# Fitting a helical minibinder to an aromatic and acidic site

A site that mixes aromatic rings with carboxylates poses a double problem: a binder must cover the nonpolar surface without stripping water from charges that it cannot pair. Here the site belongs to a lipocalin family protein from Bacteroidota, and the binder is a 63-residue helical miniprotein. Every complex below is modelled, and every binding outcome is predicted from those models rather than measured.

Target sequence: MKNLLLIAAFFTLVLSSCRQQNALNISDYVDHWEISTTFKTYNNSTIKIDSIENEYKITDGYNQVLIVTTEKNPVFKQGKELTDLYSTKSLLIELDTLDNSITAETPSHSRLFRQLIAFSPDYGITPLDKGEKITFIRKDKNIWIVESDIYDFTFNGQLDFSTDQSWTNTINNY

Starting binder: SSEDEREARIRRFKKQAKAVNKFYVWRAQGISSEESISRALALVDEEDRAYVKRILEQILAAQ

Predicted complex (target, then binder):
Amino acid sequence: MKNLLLIAAFFTLVLSSCRQQNALNISDYVDHWEISTTFKTYNNSTIKIDSIENEYKITDGYNQVLIVTTEKNPVFKQGKELTDLYSTKSLLIELDTLDNSITAETPSHSRLFRQLIAFSPDYGITPLDKGEKITFIRKDKNIWIVESDIYDFTFNGQLDFSTDQSWTNTINNY
Amino acid sequence: SSEDEREARIRRFKKQAKAVNKFYVWRAQGISSEESISRALALVDEEDRAYVKRILEQILAAQ
Repeated sequence: MKNLLLIAAFFTLVLSSCRQQNALNISDYVDHWEISTTFKTYNNSTIKIDSIENEYKITDGYNQVLIVTTEKNPVFKQGKELTDLYSTKSLLIELDTLDNSITAETPSHSRLFRQLIAFSPDYGITPLDKGEKITFIRKDKNIWIVESDIYDFTFNGQLDFSTDQSWTNTINNY
Repeated sequence: SSEDEREARIRRFKKQAKAVNKFYVWRAQGISSEESISRALALVDEEDRAYVKRILEQILAAQ
């Protein structure tokens, strides 16, 4: 009894020390972050999700698809490099033609997902939570007004799905 | 070009992240650590295998 309690205490202390030894001071390596956000629109499409492989494809369908991808790329200080700091987060949005106003809180025919690609146990594709602040309001057959205040996805504007489009905005975050 | 090199590194990173995720899945299914590492390394480019192996061994050591 007493020896088992002592062994458990020793394991706990050792694990804490190992975590401290593996800690890195990122500010010693990274000068700034280059953050690129790419918006891709697809008409007459649908999102096929493979929940086992945590992958998606855009295929022919009846809906309008928006993919918003934010890539965080470290720009290292001279002579410094860490290779596992890259990350990619995406919104995977399928807007159904039966919907005219969509939020994450209301039931709809539209589908809203997020994807994380990182060295993380949170890697993968999951639906957006009901508390996520994002709205789509349909103005025309191919025109939506979007407002997003999701933590890593703050944007607003008009989306035109009449043609498939792709554009990228890049900022430097010091 | 430096942009082509960046895109290639990002593509390699995506393969590496997938391999690490599959490692977590196989370990949860009861596959041994040695077999799970072996399977994960087969999913990445040969030049990245030493790096990914080191990452997976660090994950095991932290458990």

At the start, the binder's first helix lays Phe13, Ala17 and their neighbours across target Tyr86, Ile117, Phe119 and Tyr123, while its Arg6, Lys18 and Lys22 pair with target glutamates. Its third helix brings Tyr51 to target Thr83. All swaps are in the binder, and each mutant is compared with the baseline, the best design so far. Swaps carry forward only when the mutant improves on it.

## 1. Ala17→Gln + Asn21→Gln + Tyr51→Val

These swaps give a predicted loss. In the baseline, binder Ala17 and Asn21 rest against target Tyr123, and binder Tyr51 hydrogen-bonds to target Thr83. The mutant cannot be placed reliably, so its contacts are unknown. Crowding at position 17 and removal of the tyrosine are both plausible causes.

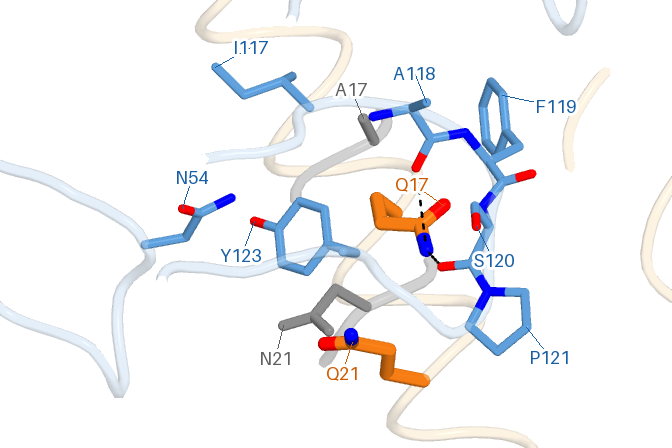
Ala17→Gln and Asn21→Gln are shown with old side chains in gray, new ones in orange, and target residues, including Phe119 and Tyr123, in blue. Each close-up shows one of several predicted models, with close polar atoms joined by dashes; only those that persist from model to model count as bonds in the text.

## 2. Arg54→Glu

This single swap brings a large predicted gain, and Glu54 enters the baseline. Neither side chain at this third-helix position holds a steady contact with the target. Elsewhere, binder Gln16 now meets target Thr83, while binder Tyr51 reaches target Leu82 and hydrogen-bonds to the Thr83 backbone. The charge reversal may help seat the helix, but the contacts do not reveal how.

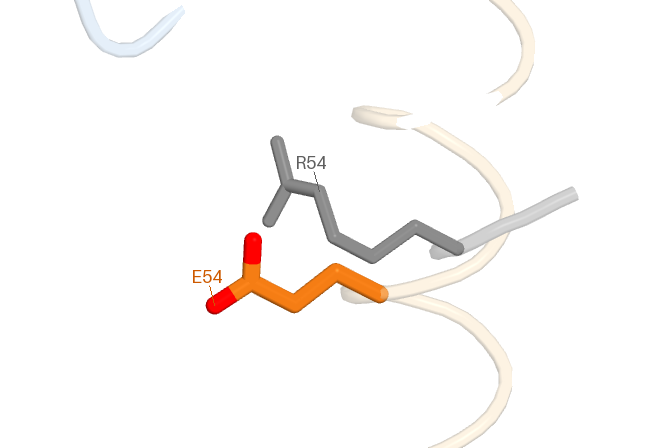
Arg54→Glu is shown with no target residue near enough to draw.

## 3. Phe13→Tyr + Tyr24→Met + Gln58→Tyr

A large predicted loss follows. Binder Tyr13 finds hydrogen bonds to target Thr88 but gives up the phenylalanine's contacts with target Thr83, Ala118 and Phe119. Binder Met24 leaves target Ser120 and Pro121 for Phe11, and position 58 loses its hydrogen bond to target Arg19. The whole binder shifts, so the new bonds may come at the expense of the original fit.

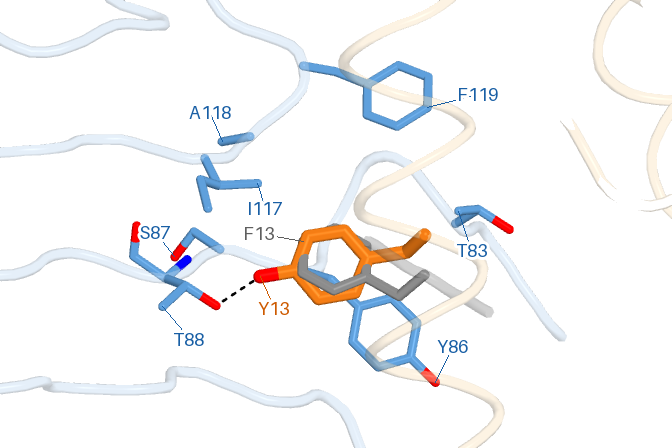
Phe13→Tyr is shown among target Tyr86, Thr88, Ile117 and Phe119.

## 4. Arg9→Leu + Tyr24→Phe + Ile55→Val

The mutant suffers a large predicted loss. Binder Ile55 lies against target Arg19, Asp84 and Phe119, whereas the shorter valine has no lasting partner. Binder Phe24 moves to target Ile7, Phe10 and Phe11 as the pose changes, and position 9 stays marginal. Even conservative swaps can accompany a rearranged interface.

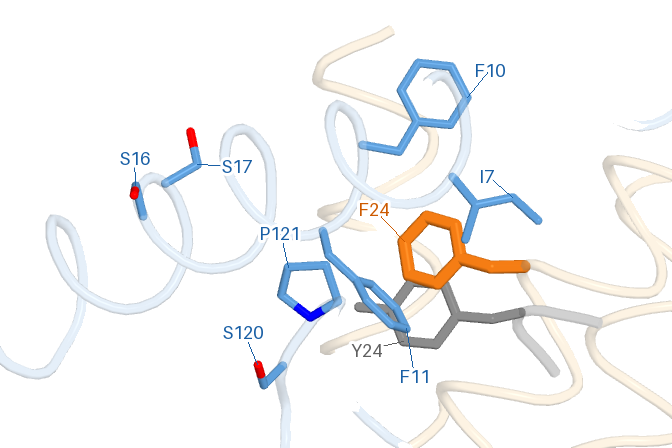
Tyr24→Phe appears with target Ile7, Phe10, Phe11, Ser120 and Pro121.

## 5. Arg9→Tyr + Gln16→Leu + Lys18→Ala

Together these produce a large predicted loss. Binder Tyr9 settles against target Tyr86, but binder Leu16 lacks the glutamine's contact with target Thr83. Alanine cannot keep the salt bridge from position 18 to target Glu53, and binder Lys22 loses that partner too as the pose moves. The added nonpolar contact probably fails to repay the lost charge pairing.

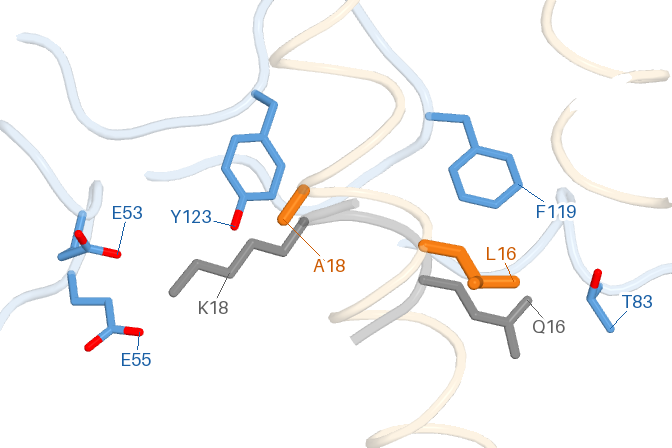
Lys18→Ala and Gln16→Leu are shown with target Glu53, Glu55, Thr83 and Phe119.

## 6. Arg9→Ala + Ala62→Leu + Gln63→Leu

The result is a large predicted loss. None of these positions makes more than a glancing contact before or after. Nevertheless, the binder shifts, separating its Arg6 from target Glu34 and its Phe13 from target Thr83 and Ser87. The local contacts do not explain the movement.

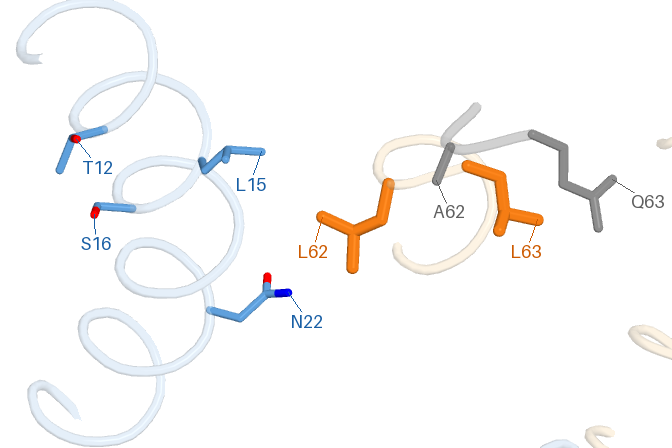
Ala62→Leu and Gln63→Leu appear with target Thr12, Leu15, Ser16 and Asn22.

## 7. Ala17→Val + Tyr51→Ile + Ala62→Val

Here the predicted loss is large. In the baseline, binder Ala17 fits against target Ala118, Phe119 and Tyr123, while binder Tyr51 hydrogen-bonds to target Arg19, Thr83 and Asp84. Position 62 has no steady partner. No dependable pose emerges for the mutant, but valine may be too bulky at position 17, and isoleucine has no hydroxyl to offer.

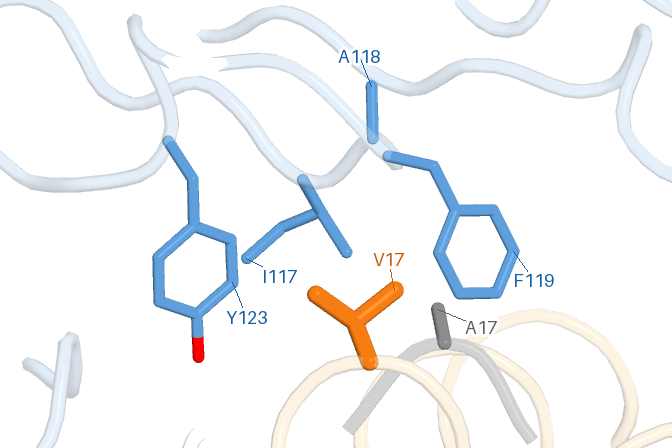
Ala17→Val is shown beside target Ile117, Ala118, Phe119 and Tyr123.

## 8. Gln58→Gly

On its own, this swap causes a large predicted loss. The hydrogen bond from binder Gln58 to target Arg19 disappears, and binder Tyr51 loses its hold on target Leu82 and the Thr83 backbone. Glycine also favors flexibility, so the cost may reflect a less stable third helix as well as the missing bond.

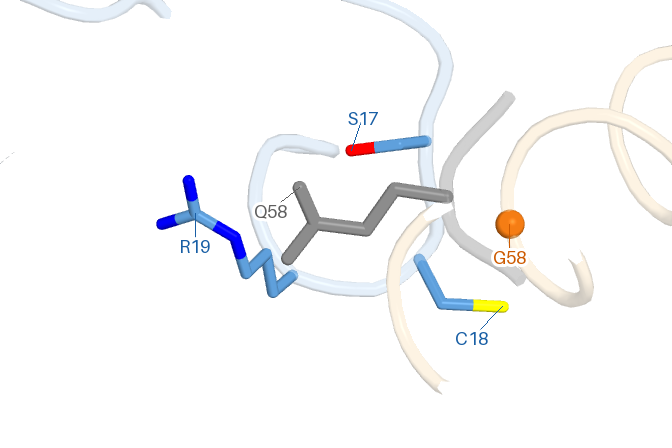
Gln58→Gly appears beside target Ser17, Cys18 and Arg19.

## 9. Ile10→Arg + Lys14→Tyr + Asn21→His

This combination yields a predicted gain, and all three swaps join the baseline. Where binder Ile10 only grazes target Glu71, arginine forms a salt bridge. Binder Tyr14 keeps the contact with target Ile117, and binder His21 stays against target Tyr123 while adding a hydrogen bond to target Asn54. Adding polar partners while preserving packing is a likely explanation, although no swap is tested alone.

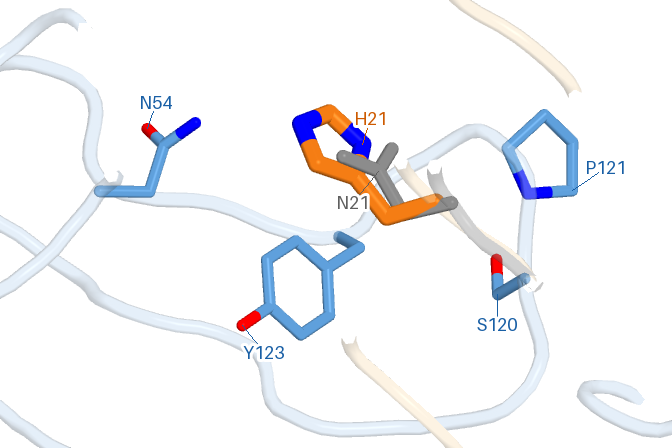
Asn21→His is shown with target Asn54, Ser120, Pro121 and Tyr123.

## 10. Phe13→Ile + Lys18→Gln + Tyr51→Thr

These changes lead to a large predicted loss. Of the broad patch covered by binder Phe13, isoleucine retains only target Tyr86. Binder Gln18 replaces salt bridges to target Glu53 and Glu55 with a hydrogen bond to Glu53 and contact with Tyr123, and binder Thr51 scarcely reaches target Thr83. Lost aromatic surface and lost charge may both contribute.

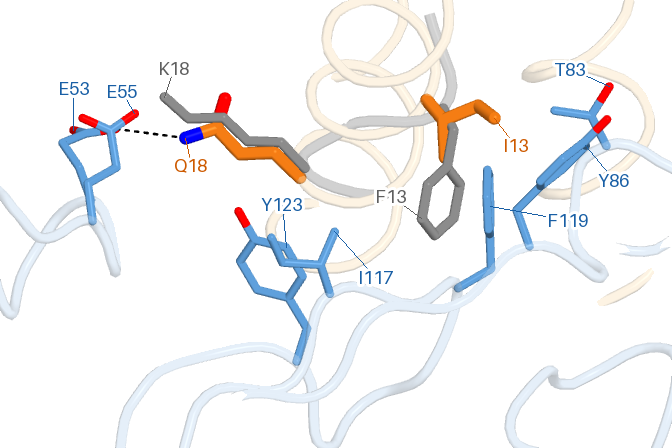
Phe13→Ile and Lys18→Gln appear with target Glu53, Glu55, Tyr86 and Phe119.

## 11. Lys18→Phe + Tyr51→Lys + Gln58→Tyr

The prediction is a large loss. Binder Phe18 leans on target Tyr123 but cannot pair with the glutamates. Binder Lys51 hydrogen-bonds to target Thr83 without reproducing the tyrosine's contacts with target Leu82 and Asp84. In the altered pose, position 58 brushes target Leu5 and Ala9 instead of Arg19. The site seems sensitive to where the ring and the charge are placed.

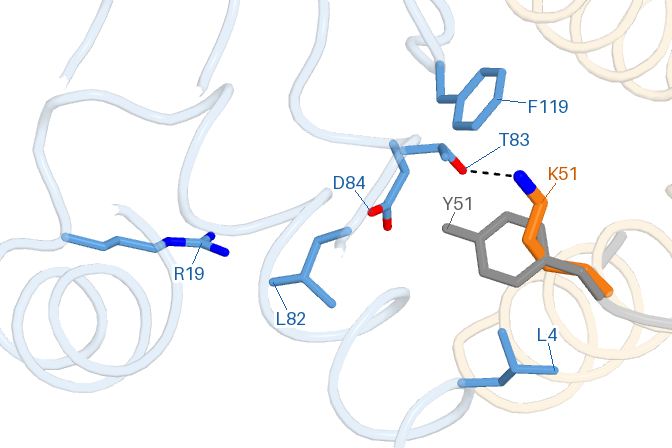
Tyr51→Lys is shown with target Leu82, Thr83, Asp84 and Phe119.

## 12. Tyr24→Arg + Ala62→Ser + Gln63→Glu

A predicted gain makes this mutant the baseline. Binder Tyr24 rests on target Ser120 and Pro121; arginine keeps the proline contact and donates a hydrogen bond to the target Phe119 backbone. Binder Ser62 merely skims target Gln20, and position 63 remains unengaged. The arginine is the most visible candidate for the gain, but the terminal swaps could act indirectly, since binder Ile55 also trades target Asp84 for Cys18.

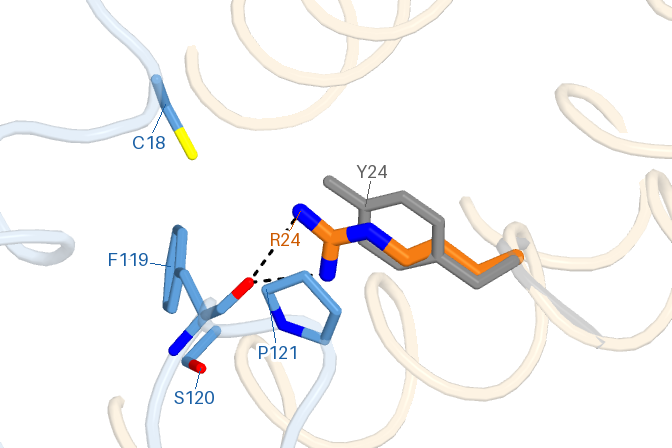
Tyr24→Arg appears beside target Cys18, Phe119, Ser120 and Pro121.

## 13. Arg12→Tyr + Phe13→Tyr + Lys22→Ile

This set incurs a large predicted loss. Position 12 has no steady contact in either form. The binder moves, its Tyr13 retains only target Thr83, and its Ile22 meets target Ile52 in place of the salt bridge to Glu53. As in mutant 3, a hydroxyl at position 13 may be hard to accommodate, though other swaps cloud both cases.

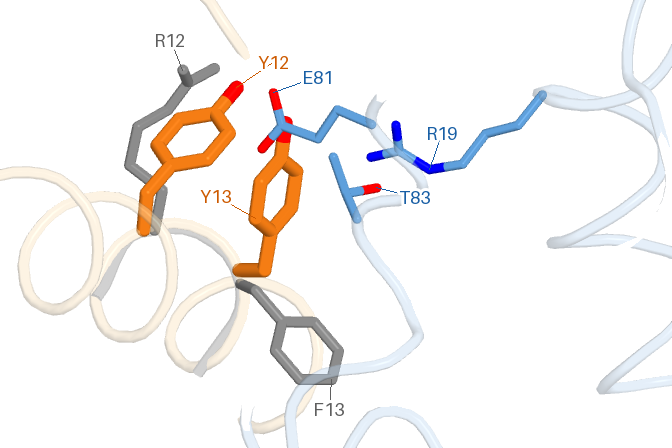
Phe13→Tyr and Arg12→Tyr are shown with target Arg19, Glu81 and Thr83, with the old binder laid onto the new pose.

## 14. Arg9→Tyr + Gln16→His + Arg24→Trp

The three swaps bring a large predicted loss. Binder Tyr9 and His16 add hydrogen bonds to target Glu81 and Thr83, respectively. Binder Trp24 covers target Phe119, Ser120 and Pro121 but lacks the arginine's backbone bond. Meanwhile, binder Tyr51 loses packing against target Thr83 and Phe119, suggesting that new contacts on the first helix are bought at the third helix's expense.

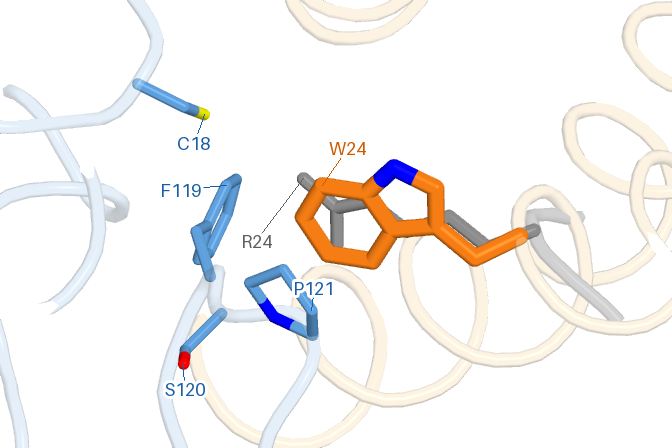
Arg24→Trp is shown beside target Cys18, Phe119, Ser120 and Pro121.

## 15. Arg10→His + Ala17→Ile + Tyr51→Phe

A large loss is predicted. Binder His10 replaces the salt bridge to target Glu71 with hydrogen bonds to Glu71 and Asn73, and binder Ile17 adds contact with target Ile117. In a shifted pose, binder Phe51 abandons the target's Thr83 region for Leu6 and Ile7. This suggests, without isolating the effect, that the tyrosine hydroxyl helps locate the ring.

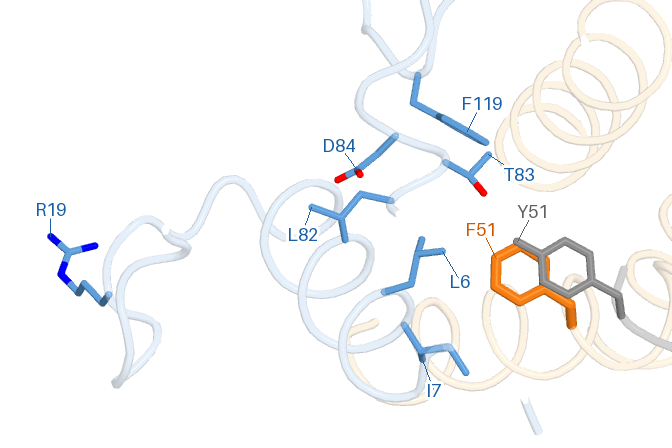
Tyr51→Phe appears with target Leu6, Ile7, Thr83 and Asp84.

## 16. Phe13→Leu

This lone swap gives a predicted loss. Leucine keeps contact with target Thr83 and Tyr86 but no longer reaches Ser87, Ile117, Ala118 or Phe119. Because nothing else is swapped, the cost belongs to position 13. Hydrophobicity alone appears insufficient there, and the broad, flat ring probably serves to span both sides of the patch.

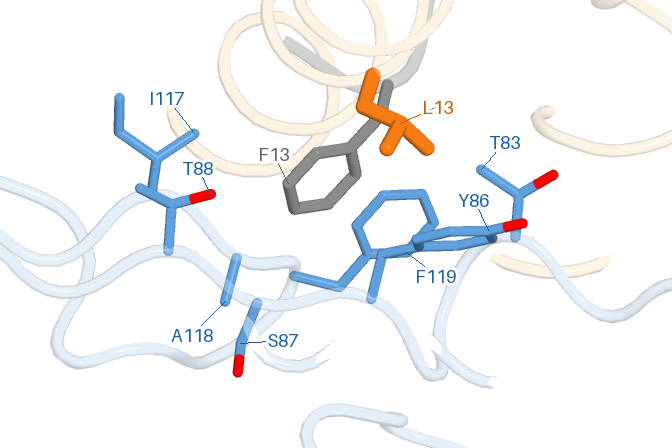
Phe13→Leu is shown among target Thr83, Tyr86, Ile117 and Phe119.

## 17. Tyr14→Asp + Gln58→Gly + Ser62→Glu

The outcome is a predicted loss. Binder Asp14 hardly reaches target Ile117, which lysine and tyrosine both cover, perhaps because they are longer and offer more nonpolar surface. Positions 58 and 62 make only light contacts before and after. Binder His21 also loses its bond to target Asn54, and glycine may again loosen the third helix.

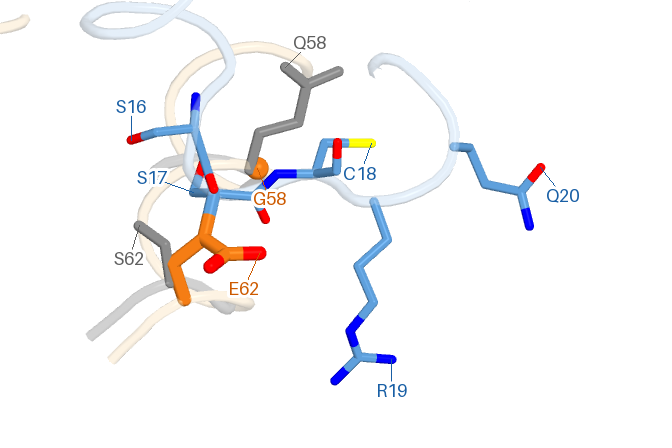
Gln58→Gly and Ser62→Glu appear with target Ser17, Cys18, Arg19 and Gln20.

## The resulting design

The best design is mutant 12, a large predicted gain over the start. It carries Ile10→Arg + Lys14→Tyr + Asn21→His + Tyr24→Arg + Arg54→Glu + Ala62→Ser + Gln63→Glu, and its interface is modelled with confidence.

Final binder: SSEDEREARRRRFYKQAKAVHKFRVWRAQGISSEESISRALALVDEEDRAYVKEILEQILASE

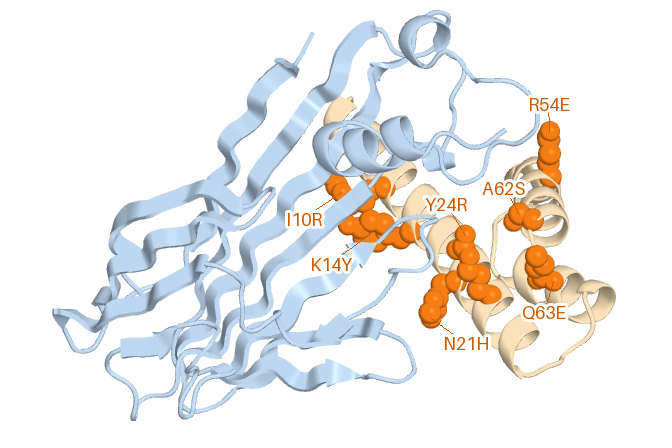
The whole final complex is shown with the target in pale blue, the binder in pale orange, and side chains that differ from the start as orange spheres.

The predictions favor two aromatic anchors on the binder. Its Phe13 spans the target surface from Tyr86 to Phe119, and its Tyr51 combines ring packing with hydrogen bonds to target Thr83 and Asp84. Every mutant replacing either fares worse, although only position 13 is tested alone. Nearby, the favored binder has a small Ala17, with Gln16 and Val20, against target Phe119, and a long side chain at position 14 over target Ile117.

Around this centre, the models favor positive charges facing the target's acids: binder Arg6 with target Glu34, Arg10 with target Glu71, Lys18 with target Glu53 and Glu55, and Lys22 with target Glu53. Binder His21 and Arg24 add hydrogen bonds, each introduced as part of a group. On the third helix, single swaps support glutamate over arginine at position 54 and glutamine over glycine at position 58. The predictions argue against shrinking the anchors, adding or removing their hydroxyl groups, and trading salt bridges for extra hydrophobic surface.